The target is DNA phosphorothioation-associated protein 4: MIDRVRKPEKFEGLLKQLKEEEKIFSSYKDILIFAACLAKSRQVREPFLKSSEPIPLHIFSGEFDMAVINAIAITEQNDYEIQFLSEENQERKIMIFEEYAAAGLQIIEDEVLSRGKSVLESFIELLADEEADKNLLGDISSLAY

The starting antibody Fv, numbered sequentially along each chain, is: VH: EVQLVESGGGLVQPGGSLRLSCAASEFTVRVYYMSWVRQAPGKGLEWVSVILANGNIYYADSVKGRFTISRDSSKNTLYLQMNSLRAEDTAVYYCARGRHGRPFDYWGQGTLVTVSS VL: DIQMTQPPSPLFASVGDRVTITCRASQSISDSLAWYQQKPGKAPKLLIYKASNLHSGVPSRFSGSGSETEFTLTISSLQPDDFATYYCQQYYSYPLTFGQGTKVEIK

The predicted pose of the binder on its target:
Amino acid sequence: MIDRVRKPEKFEGLLKQLKEEEKIFSSYKDILIFAACLAKSRQVREPFLKSSEPIPLHIFSGEFDMAVINAIAITEQNDYEIQFLSEENQERKIMIFEEYAAAGLQIIEDEVLSRGKSVLESFIELLADEEADKNLLGDISSLAY
Amino acid sequence: EVQLVESGGGLVQPGGSLRLSCAASEFTVRVYYMSWVRQAPGKGLEWVSVILANGNIYYADSVKGRFTISRDSSKNTLYLQMNSLRAEDTAVYYCARGRHGRPFDYWGQGTLVTVSS
Amino acid sequence: DIQMTQPPSPLFASVGDRVTITCRASQSISDSLAWYQQKPGKAPKLLIYKASNLHSGVPSRFSGSGSETEFTLTISSLQPDDFATYYCQQYYSYPLTFGQGTKVEIK
Repeated sequence: MIDRVRKPEKFEGLLKQLKEEEKIFSSYKDILIFAACLAKSRQVREPFLKSSEPIPLHIFSGEFDMAVINAIAITEQNDYEIQFLSEENQERKIMIFEEYAAAGLQIIEDEVLSRGKSVLESFIELLADEEADKNLLGDISSLAY
Repeated sequence: EVQLVESGGGLVQPGGSLRLSCAASEFTVRVYYMSWVRQAPGKGLEWVSVILANGNIYYADSVKGRFTISRDSSKNTLYLQMNSLRAEDTAVYYCARGRHGRPFDYWGQGTLVTVSS
Repeated sequence: DIQMTQPPSPLFASVGDRVTITCRASQSISDSLAWYQQKPGKAPKLLIYKASNLHSGVPSRFSGSGSETEFTLTISSLQPDDFATYYCQQYYSYPLTFGQGTKVEIK
């Protein structure tokens, strides 16, 4: 049974910057949750090979954290099967979350760090832009874009 | 700043081939939707092809079987392989970035393809 | 395929005018419609997406409205920089399709 959530080694600098330097997030877990939601809303997912120090799964213990992980997993299935959320599929569920989080970290790096503004200002603009799109998990069927 | 730079256009005879490139900077091609859009001289815009972030690919009917879109993540570059070119393929070809819910938010300056005997 | 129809070009206007450009889809596209501005020799620029959302950096004098099959781009007070060709485009289903364009010219 998997007991950890991996995070891509490539983004250790970004994670440290968002948590330690800018203090936008209080934990790496919260950064991964946000990144996964962002990537899901963009319908983008990225596998990765090299991981840094993983986060123990029990850190994702809140009802919100597990709801996000489960929602992402079930919407990845064509038929939205509830049985996919069973513990026998936990390894696949966590891998799906990790890959969405990795893609979201790339989007944050591209759109927050590459803007030529303060990191906080760029992050606020990203949030406002995503709210305007109103695409988070709710409007995914039959659209070309 | 986000930049898209197309290259590889030129003069080619009917039935010939060309490969277009679109070099991207300040963003990662693989996590966006990448399209080719063309514009014949004096005419309107025509969508040609897209490769989605997840790798799914779609083509306009007029180019299916002749054109192939691809990307190279290591070079952060989008490609369009154009085979069996026809006079009606003569156009400026634009590379365009998009994302789910927002098409073509950034465009390159275009590269001219002329198909003439 | 979904056909997008714009009114015939050109549309003549003066600086300061309120300009409206319409776009009609051959079937419902919900709100999956974008507007682009293009000047001669230049690439198009995104103005509006999702029928009414203003793209980042676009002046607030531009606005979009409509849904389903009928859409409108409005320029509240035309500026000299706004003389250009405007395209609507649906992204509801493949193939993606554009209107023919509407050129806004000086009266």

All structures and binding outcomes here are computed predictions, not assay measurements.

Heavy-chain Arg30 forms a salt bridge with target Glu46, and heavy-chain Tyr33 rests against target Tyr145. Does heavy-chain p.Arg30Asn + p.Tyr33Leu outperform the starting sequence?

Prediction: No, it underperforms. Asn30 only grazes Glu46, Leu33 finds no steady partner, and the binder shifts, losing further contacts with Tyr145. Both the missing charge pair and the disturbed packing may contribute.

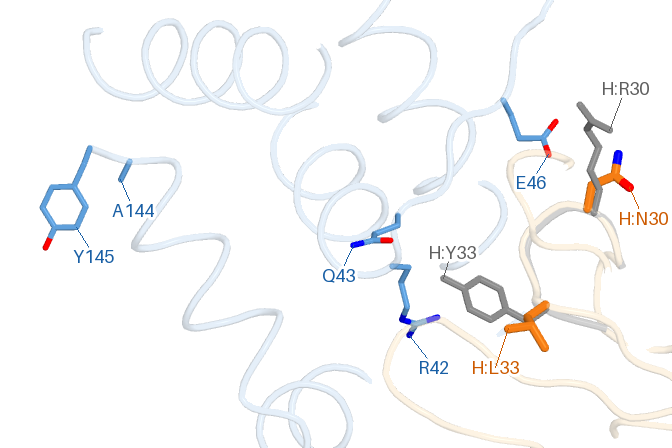
Heavy-chain p.Arg30Asn + p.Tyr33Leu, with old side chains gray, new ones orange, and target residues including Glu46 and Tyr145 blue. Throughout, dashed lines are the polar contacts of just the one model drawn; the text counts only contacts that most of the models share.

Heavy-chain Arg99 pairs with target Glu111, Asp129, Glu130 and Asp133, while light-chain Ser93 brushes target Ala144. After heavy-chain p.Arg99Lys + light-chain p.Ser93Asn, how well does the candidate bind?

Prediction: Probably far less well. No reliable pose emerges. Lysine keeps the charge but may be unable to span several carboxylates as arginine's broad guanidinium group does.

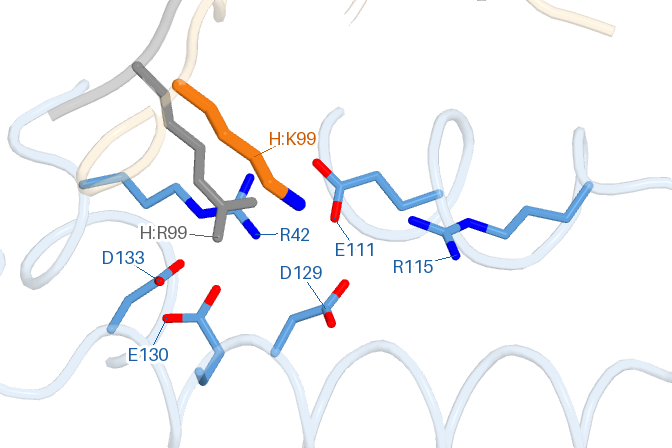
Heavy-chain p.Arg99Lys among target Glu111, Asp129, Glu130 and Asp133.

Heavy-chain Tyr32 hydrogen-bonds to target Glu111; heavy-chain His100 hydrogen-bonds to target Gln43 and touches Arg42 and Tyr145. Does heavy-chain p.Tyr32Phe + p.His100Phe hold the target more tightly?

Prediction: Seemingly not; its grip loosens greatly. The binder cannot be placed with confidence. Both replacements keep a ring but remove hydrogen-bonding atoms, which this polar surface may need.

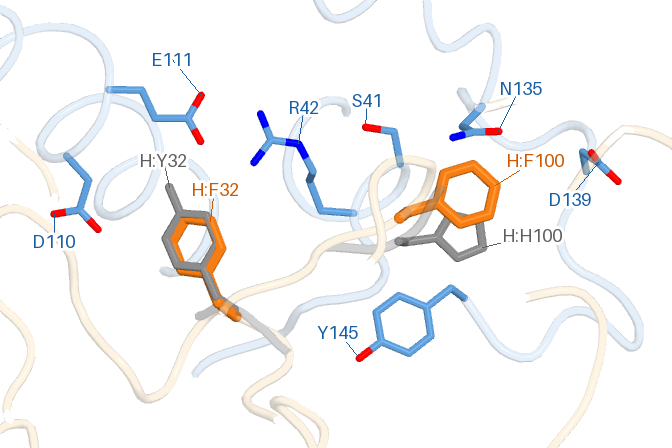
Heavy-chain p.Tyr32Phe + p.His100Phe, overlaid on the parent pose near target Arg42, Glu111 and Tyr145.

Heavy-chain Val31 nestles among target Val44, Glu46, Gln106 and Ile107, and heavy-chain Arg102 pairs with target Asp129 and Asp133. Would heavy-chain p.Val31Ile + p.Arg102Lys hurt the grip?

Prediction: No, it would improve it, and this becomes the parent sequence. Ile31 keeps the same neighbors, perhaps filling their partly hydrophobic patch better with its extra carbon. Lys102 retains only the Asp129 bridge, and heavy-chain Phe27 gains contact with target Asp110. Either replacement could be responsible.

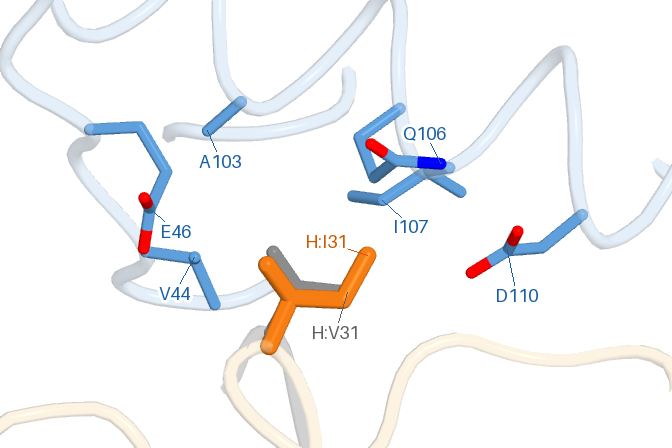
Heavy-chain p.Val31Ile beside target Val44, Glu46, Gln106 and Ile107.

Heavy-chain Ile31 now occupies that patch, while heavy-chain His100 contacts target Arg42 and Gln43. Does heavy-chain p.Ile31His + p.His100Tyr outperform the parent sequence?

Prediction: No, it falls far short. Without a dependable pose, the cause is conjecture: histidine may be too polar for the patch, and tyrosine too long to reproduce the hydrogen bond to Gln43.

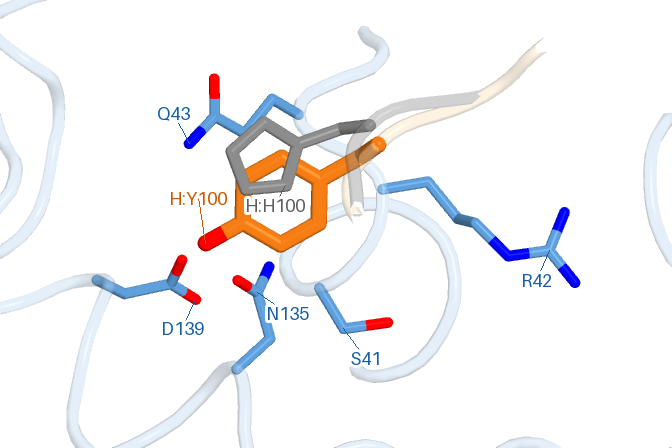
Heavy-chain p.His100Tyr, overlaid on the parent pose near target Arg42 and Gln43.

Neither heavy-chain Asp105 nor light-chain Tyr92 has a steady target contact in the parent sequence. After heavy-chain p.Asp105Asn + light-chain p.Tyr92Lys, how well does the candidate bind?

Prediction: Probably better, and both replacements carry forward. Lys92 hydrogen-bonds to target Ser142 and, backbone to backbone, to Ala144. Asn105 has no steady contact, but both changes make the binder more positive, which may suit this acidic target.

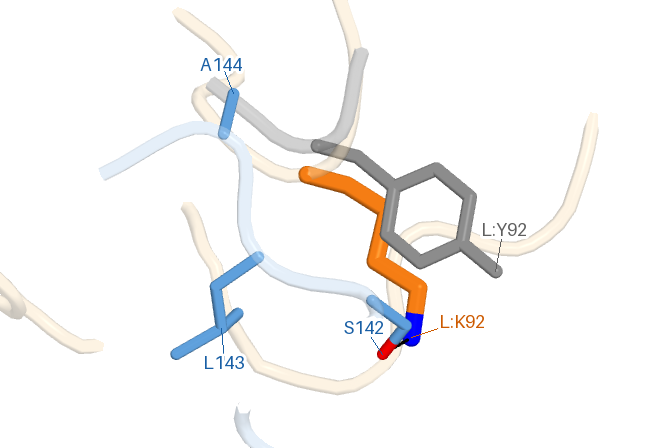
Light-chain p.Tyr92Lys beside target Ser142, Leu143 and Ala144.

Heavy-chain Ile31 sits against the target's Val44 and Ile107 patch, and heavy-chain Tyr33 against target Tyr145. Does heavy-chain p.Ile31Trp + p.Tyr33Phe hold on more tightly?

Prediction: Seemingly not; its grip loosens sharply. Trp31 hydrogen-bonds to target Arg42 and Asp110, but the binder moves, Phe33 leaves Tyr145, and heavy-chain Thr28 loses target Gln106. Tryptophan's bulk may force the shift, though the lost hydroxyl could also matter.

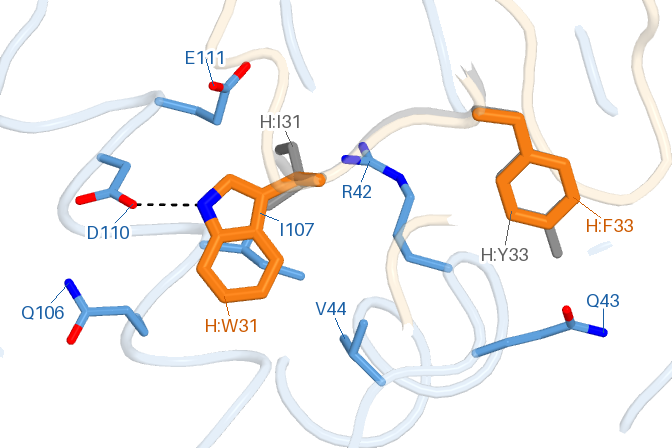
Heavy-chain p.Ile31Trp + p.Tyr33Phe near target Arg42, Val44 and Asp110, with the parent overlaid on the new pose.

Heavy-chain Gly101 shares a backbone hydrogen bond with target Tyr145, and light-chain Lys92 bonds to target Ser142 and Ala144. Would heavy-chain p.Gly101Asp + light-chain p.Lys92Tyr hurt the grip?

Prediction: Yes, it would weaken binding greatly. Neither new residue keeps a steady contact, and other contacts with Tyr145 disappear. Beyond the cost of any lost lysine bonds, aspartate may crowd the loop or repel nearby target acids.

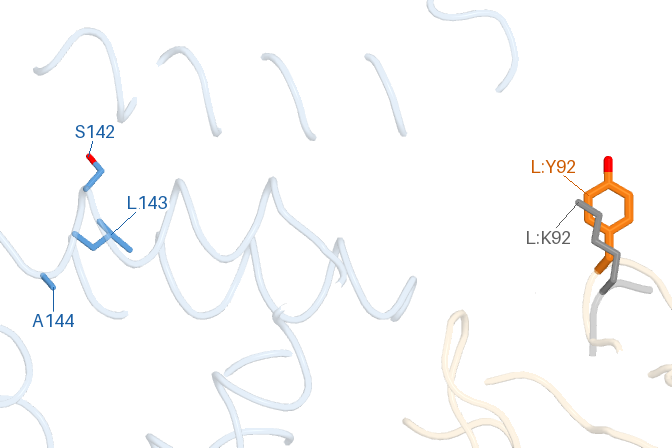
Light-chain p.Lys92Tyr beside target Ser142, Leu143 and Ala144.

Heavy-chain Pro103 lies against target Tyr145, and the light-chain framework residue Tyr49 hydrogen-bonds to target Asp129. Does heavy-chain p.Pro103Phe + light-chain p.Tyr49Ile outperform the parent sequence?

Prediction: No, it underperforms by a wide margin. Its position on the target is uncertain. Proline's rigidity may shape the loop around Tyr145, and isoleucine has no hydroxyl to offer an aspartate.

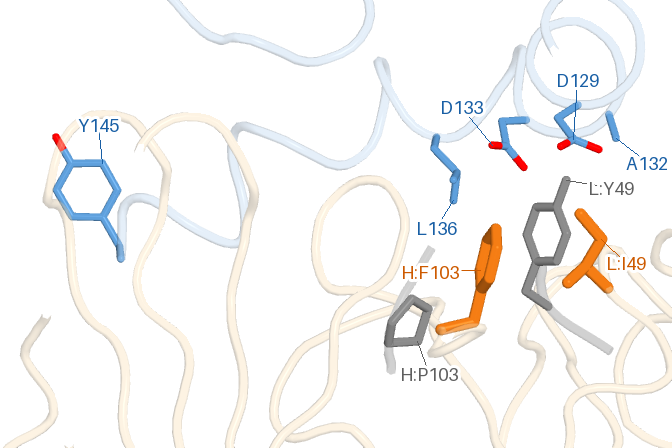
Heavy-chain p.Pro103Phe + light-chain p.Tyr49Ile near target Asp129, Asp133 and Tyr145.

Heavy-chain Phe27 touches target Asp110; light-chain Tyr91 leans on target Tyr145 and makes backbone bonds with it and Ala144. After heavy-chain p.Phe27Leu + light-chain p.Tyr91Val, how well does the candidate bind?

Prediction: Probably much less well. Leu27 scarcely reaches Asp110, and Val91 has no steady contact. Even the backbone bonds vanish, suggesting that the lost tyrosine ring helps seat the target's tail.

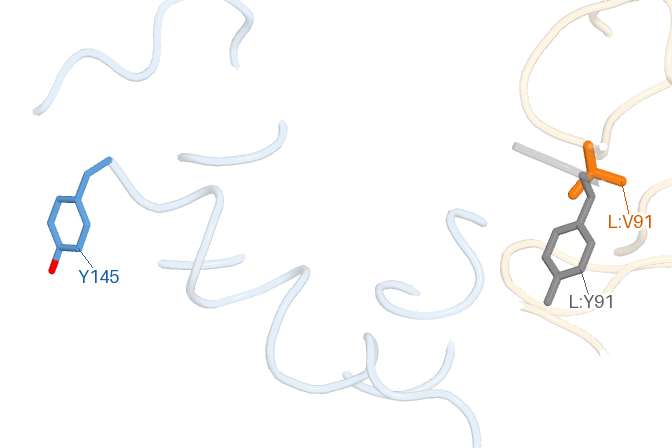
Light-chain p.Tyr91Val beside target Tyr145.

Heavy-chain Glu26 skims target Asp110 and Ser114, heavy-chain Tyr33 rests on target Tyr145, and light-chain Ser32 grazes target Leu143. Does heavy-chain p.Glu26Asn + p.Tyr33Asn + light-chain p.Ser32Gly hold on more tightly?

Prediction: Seemingly yes, and this becomes the parent sequence. Asn33 still contacts Tyr145, so that contact needs no ring, while Asn26 and Gly32 remain peripheral. The heavy-chain Gly98 backbone gains a bond to Tyr145, and light-chain Tyr91 meets Leu143. A better-seated tail or reduced negative charge could explain the gain.

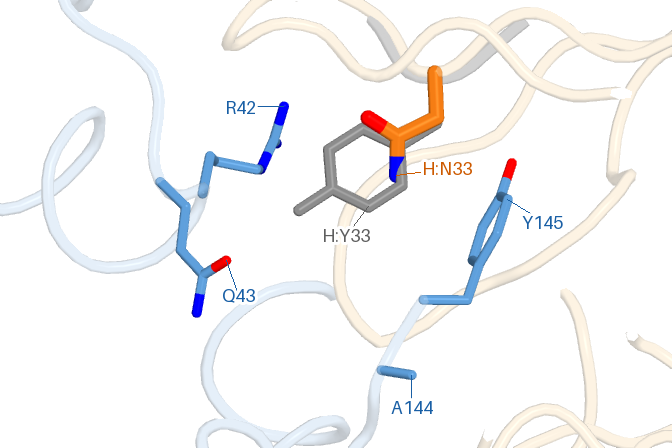
Heavy-chain p.Tyr33Asn near target Arg42, Gln43, Ala144 and Tyr145.

Heavy-chain Leu52 brushes target Ala144, while light-chain Tyr94 presses against that residue and hydrogen-bonds to its backbone. Would heavy-chain p.Leu52Ala + light-chain p.Tyr94Leu hurt the grip?

Prediction: Yes, it would weaken binding. Ala52 has no steady contact, and Leu94 only grazes Ala144, without the hydrogen bond. The smaller side chains probably leave the tail less supported.

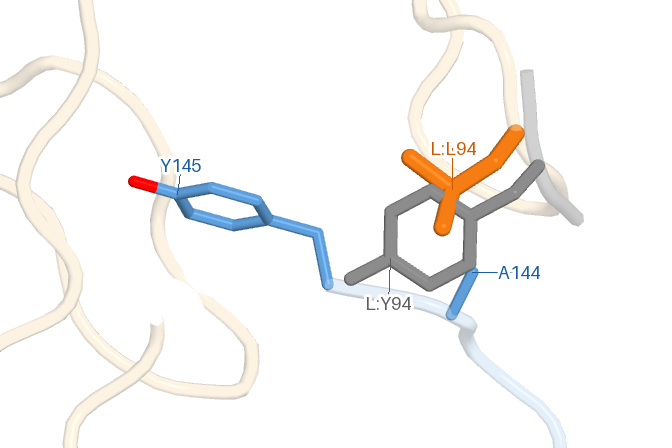
Light-chain p.Tyr94Leu beside target Ala144 and Tyr145.

Heavy-chain His100 hydrogen-bonds to target Gln43 and the backbones of Ile140 and Tyr145. Heavy-chain Lys102 pairs with target Asp129, and heavy-chain Phe104 touches Tyr145. Does heavy-chain p.His100Phe + p.Lys102His + p.Phe104Leu outperform the parent sequence?

Prediction: No, it underperforms. Phe100 keeps most of the packing without the hydrogen bonds, His102 trades the salt bridge for a hydrogen bond to target Asp133, and Leu104 hardly reaches Tyr145. Any of these losses could matter.

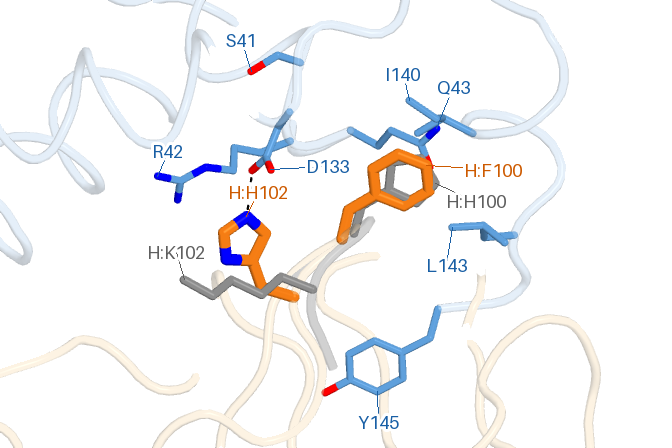
Heavy-chain p.His100Phe + p.Lys102His near target Gln43, Asp133, Ile140 and Tyr145.

Heavy-chain Gly101 bonds to the backbone of target Tyr145, and light-chain Ser93 lightly touches target Ala144. After heavy-chain p.Gly101Ser + light-chain p.Ser93Gly, how well does the candidate bind?

Prediction: Probably far less well. Ser101 bonds to target Asp133 instead, Gly93 has no steady contact, and the pose shifts. As with aspartate, adding a side chain at heavy-chain position 101 may distort the loop.

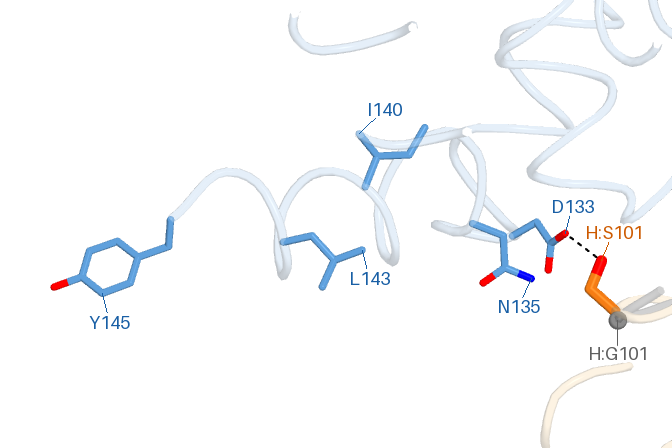
Heavy-chain p.Gly101Ser near target Asp133, Ile140 and Tyr145.

Heavy-chain His100 links target Gln43, Ile140 and Tyr145, heavy-chain Lys102 pairs with target Asp129, and light-chain Tyr94 bonds to target Ala144. Does heavy-chain p.His100Leu + p.Lys102Arg + light-chain p.Tyr94Phe hold on more tightly?

Prediction: Seemingly not; its grip loosens. Arg102 bridges target Asp129 and Asp133, but heavy-chain Arg99 loses Asp129. Leu100 and Phe94 still touch the target without their predecessors' hydrogen bonds, a loss that may outweigh the new contacts.

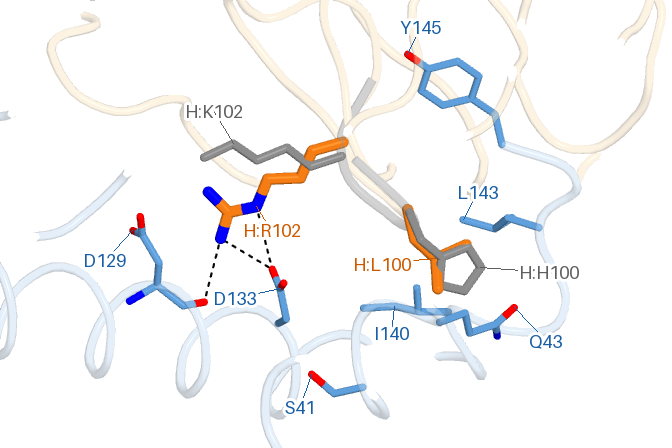
Heavy-chain p.His100Leu + p.Lys102Arg near target Gln43, Asp129, Asp133 and Tyr145.

The best candidate carries heavy-chain p.Glu26Asn + p.Val31Ile + p.Tyr33Asn + p.Arg102Lys + p.Asp105Asn and light-chain p.Ser32Gly + p.Tyr92Lys. Its interface is confidently modelled, and it is predicted to bind far better than the starting antibody.

Its sequence is: VH: EVQLVESGGGLVQPGGSLRLSCAASNFTVRIYNMSWVRQAPGKGLEWVSVILANGNIYYADSVKGRFTISRDSSKNTLYLQMNSLRAEDTAVYYCARGRHGKPFNYWGQGTLVTVSS VL: DIQMTQPPSPLFASVGDRVTITCRASQSISDGLAWYQQKPGKAPKLLIYKASNLHSGVPSRFSGSGSETEFTLTISSLQPDDFATYYCQQYKSYPLTFGQGTKVEIK

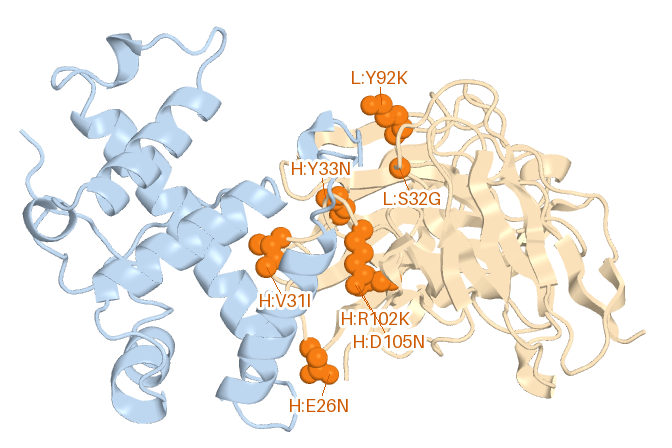
The final complex, with the target pale blue, the binder pale orange, and side chains that differ from the start as orange spheres.

What does this target want from a binder? Since replacements always come in groups, lessons about single positions are inferences. The predictions favor enclosing the target's tail, especially Tyr145, with heavy-chain Pro103 and Phe104 and light-chain Tyr91 and Leu96. Hydrogen bonds from heavy-chain His100, the heavy-chain Gly101 backbone, and light-chain Lys92 and Tyr94 complete that cradle, and the smaller, polar asparagine serves at heavy-chain position 33.

They also favor positive charge facing target Asp129 and Asp133, supplied by heavy-chain Arg99 and Lys102. Elsewhere on the heavy chain, they favor a medium aliphatic side chain at position 31 against target Val44 and Ile107, with Thr28, Arg30 and Tyr32 as polar partners for the surrounding acids.

The predictions disfavor rings at heavy-chain position 31, side chains added at heavy-chain Gly101, trimming the other aromatics around the tail, and exchanging hydrogen-bonding groups for hydrophobic contact alone.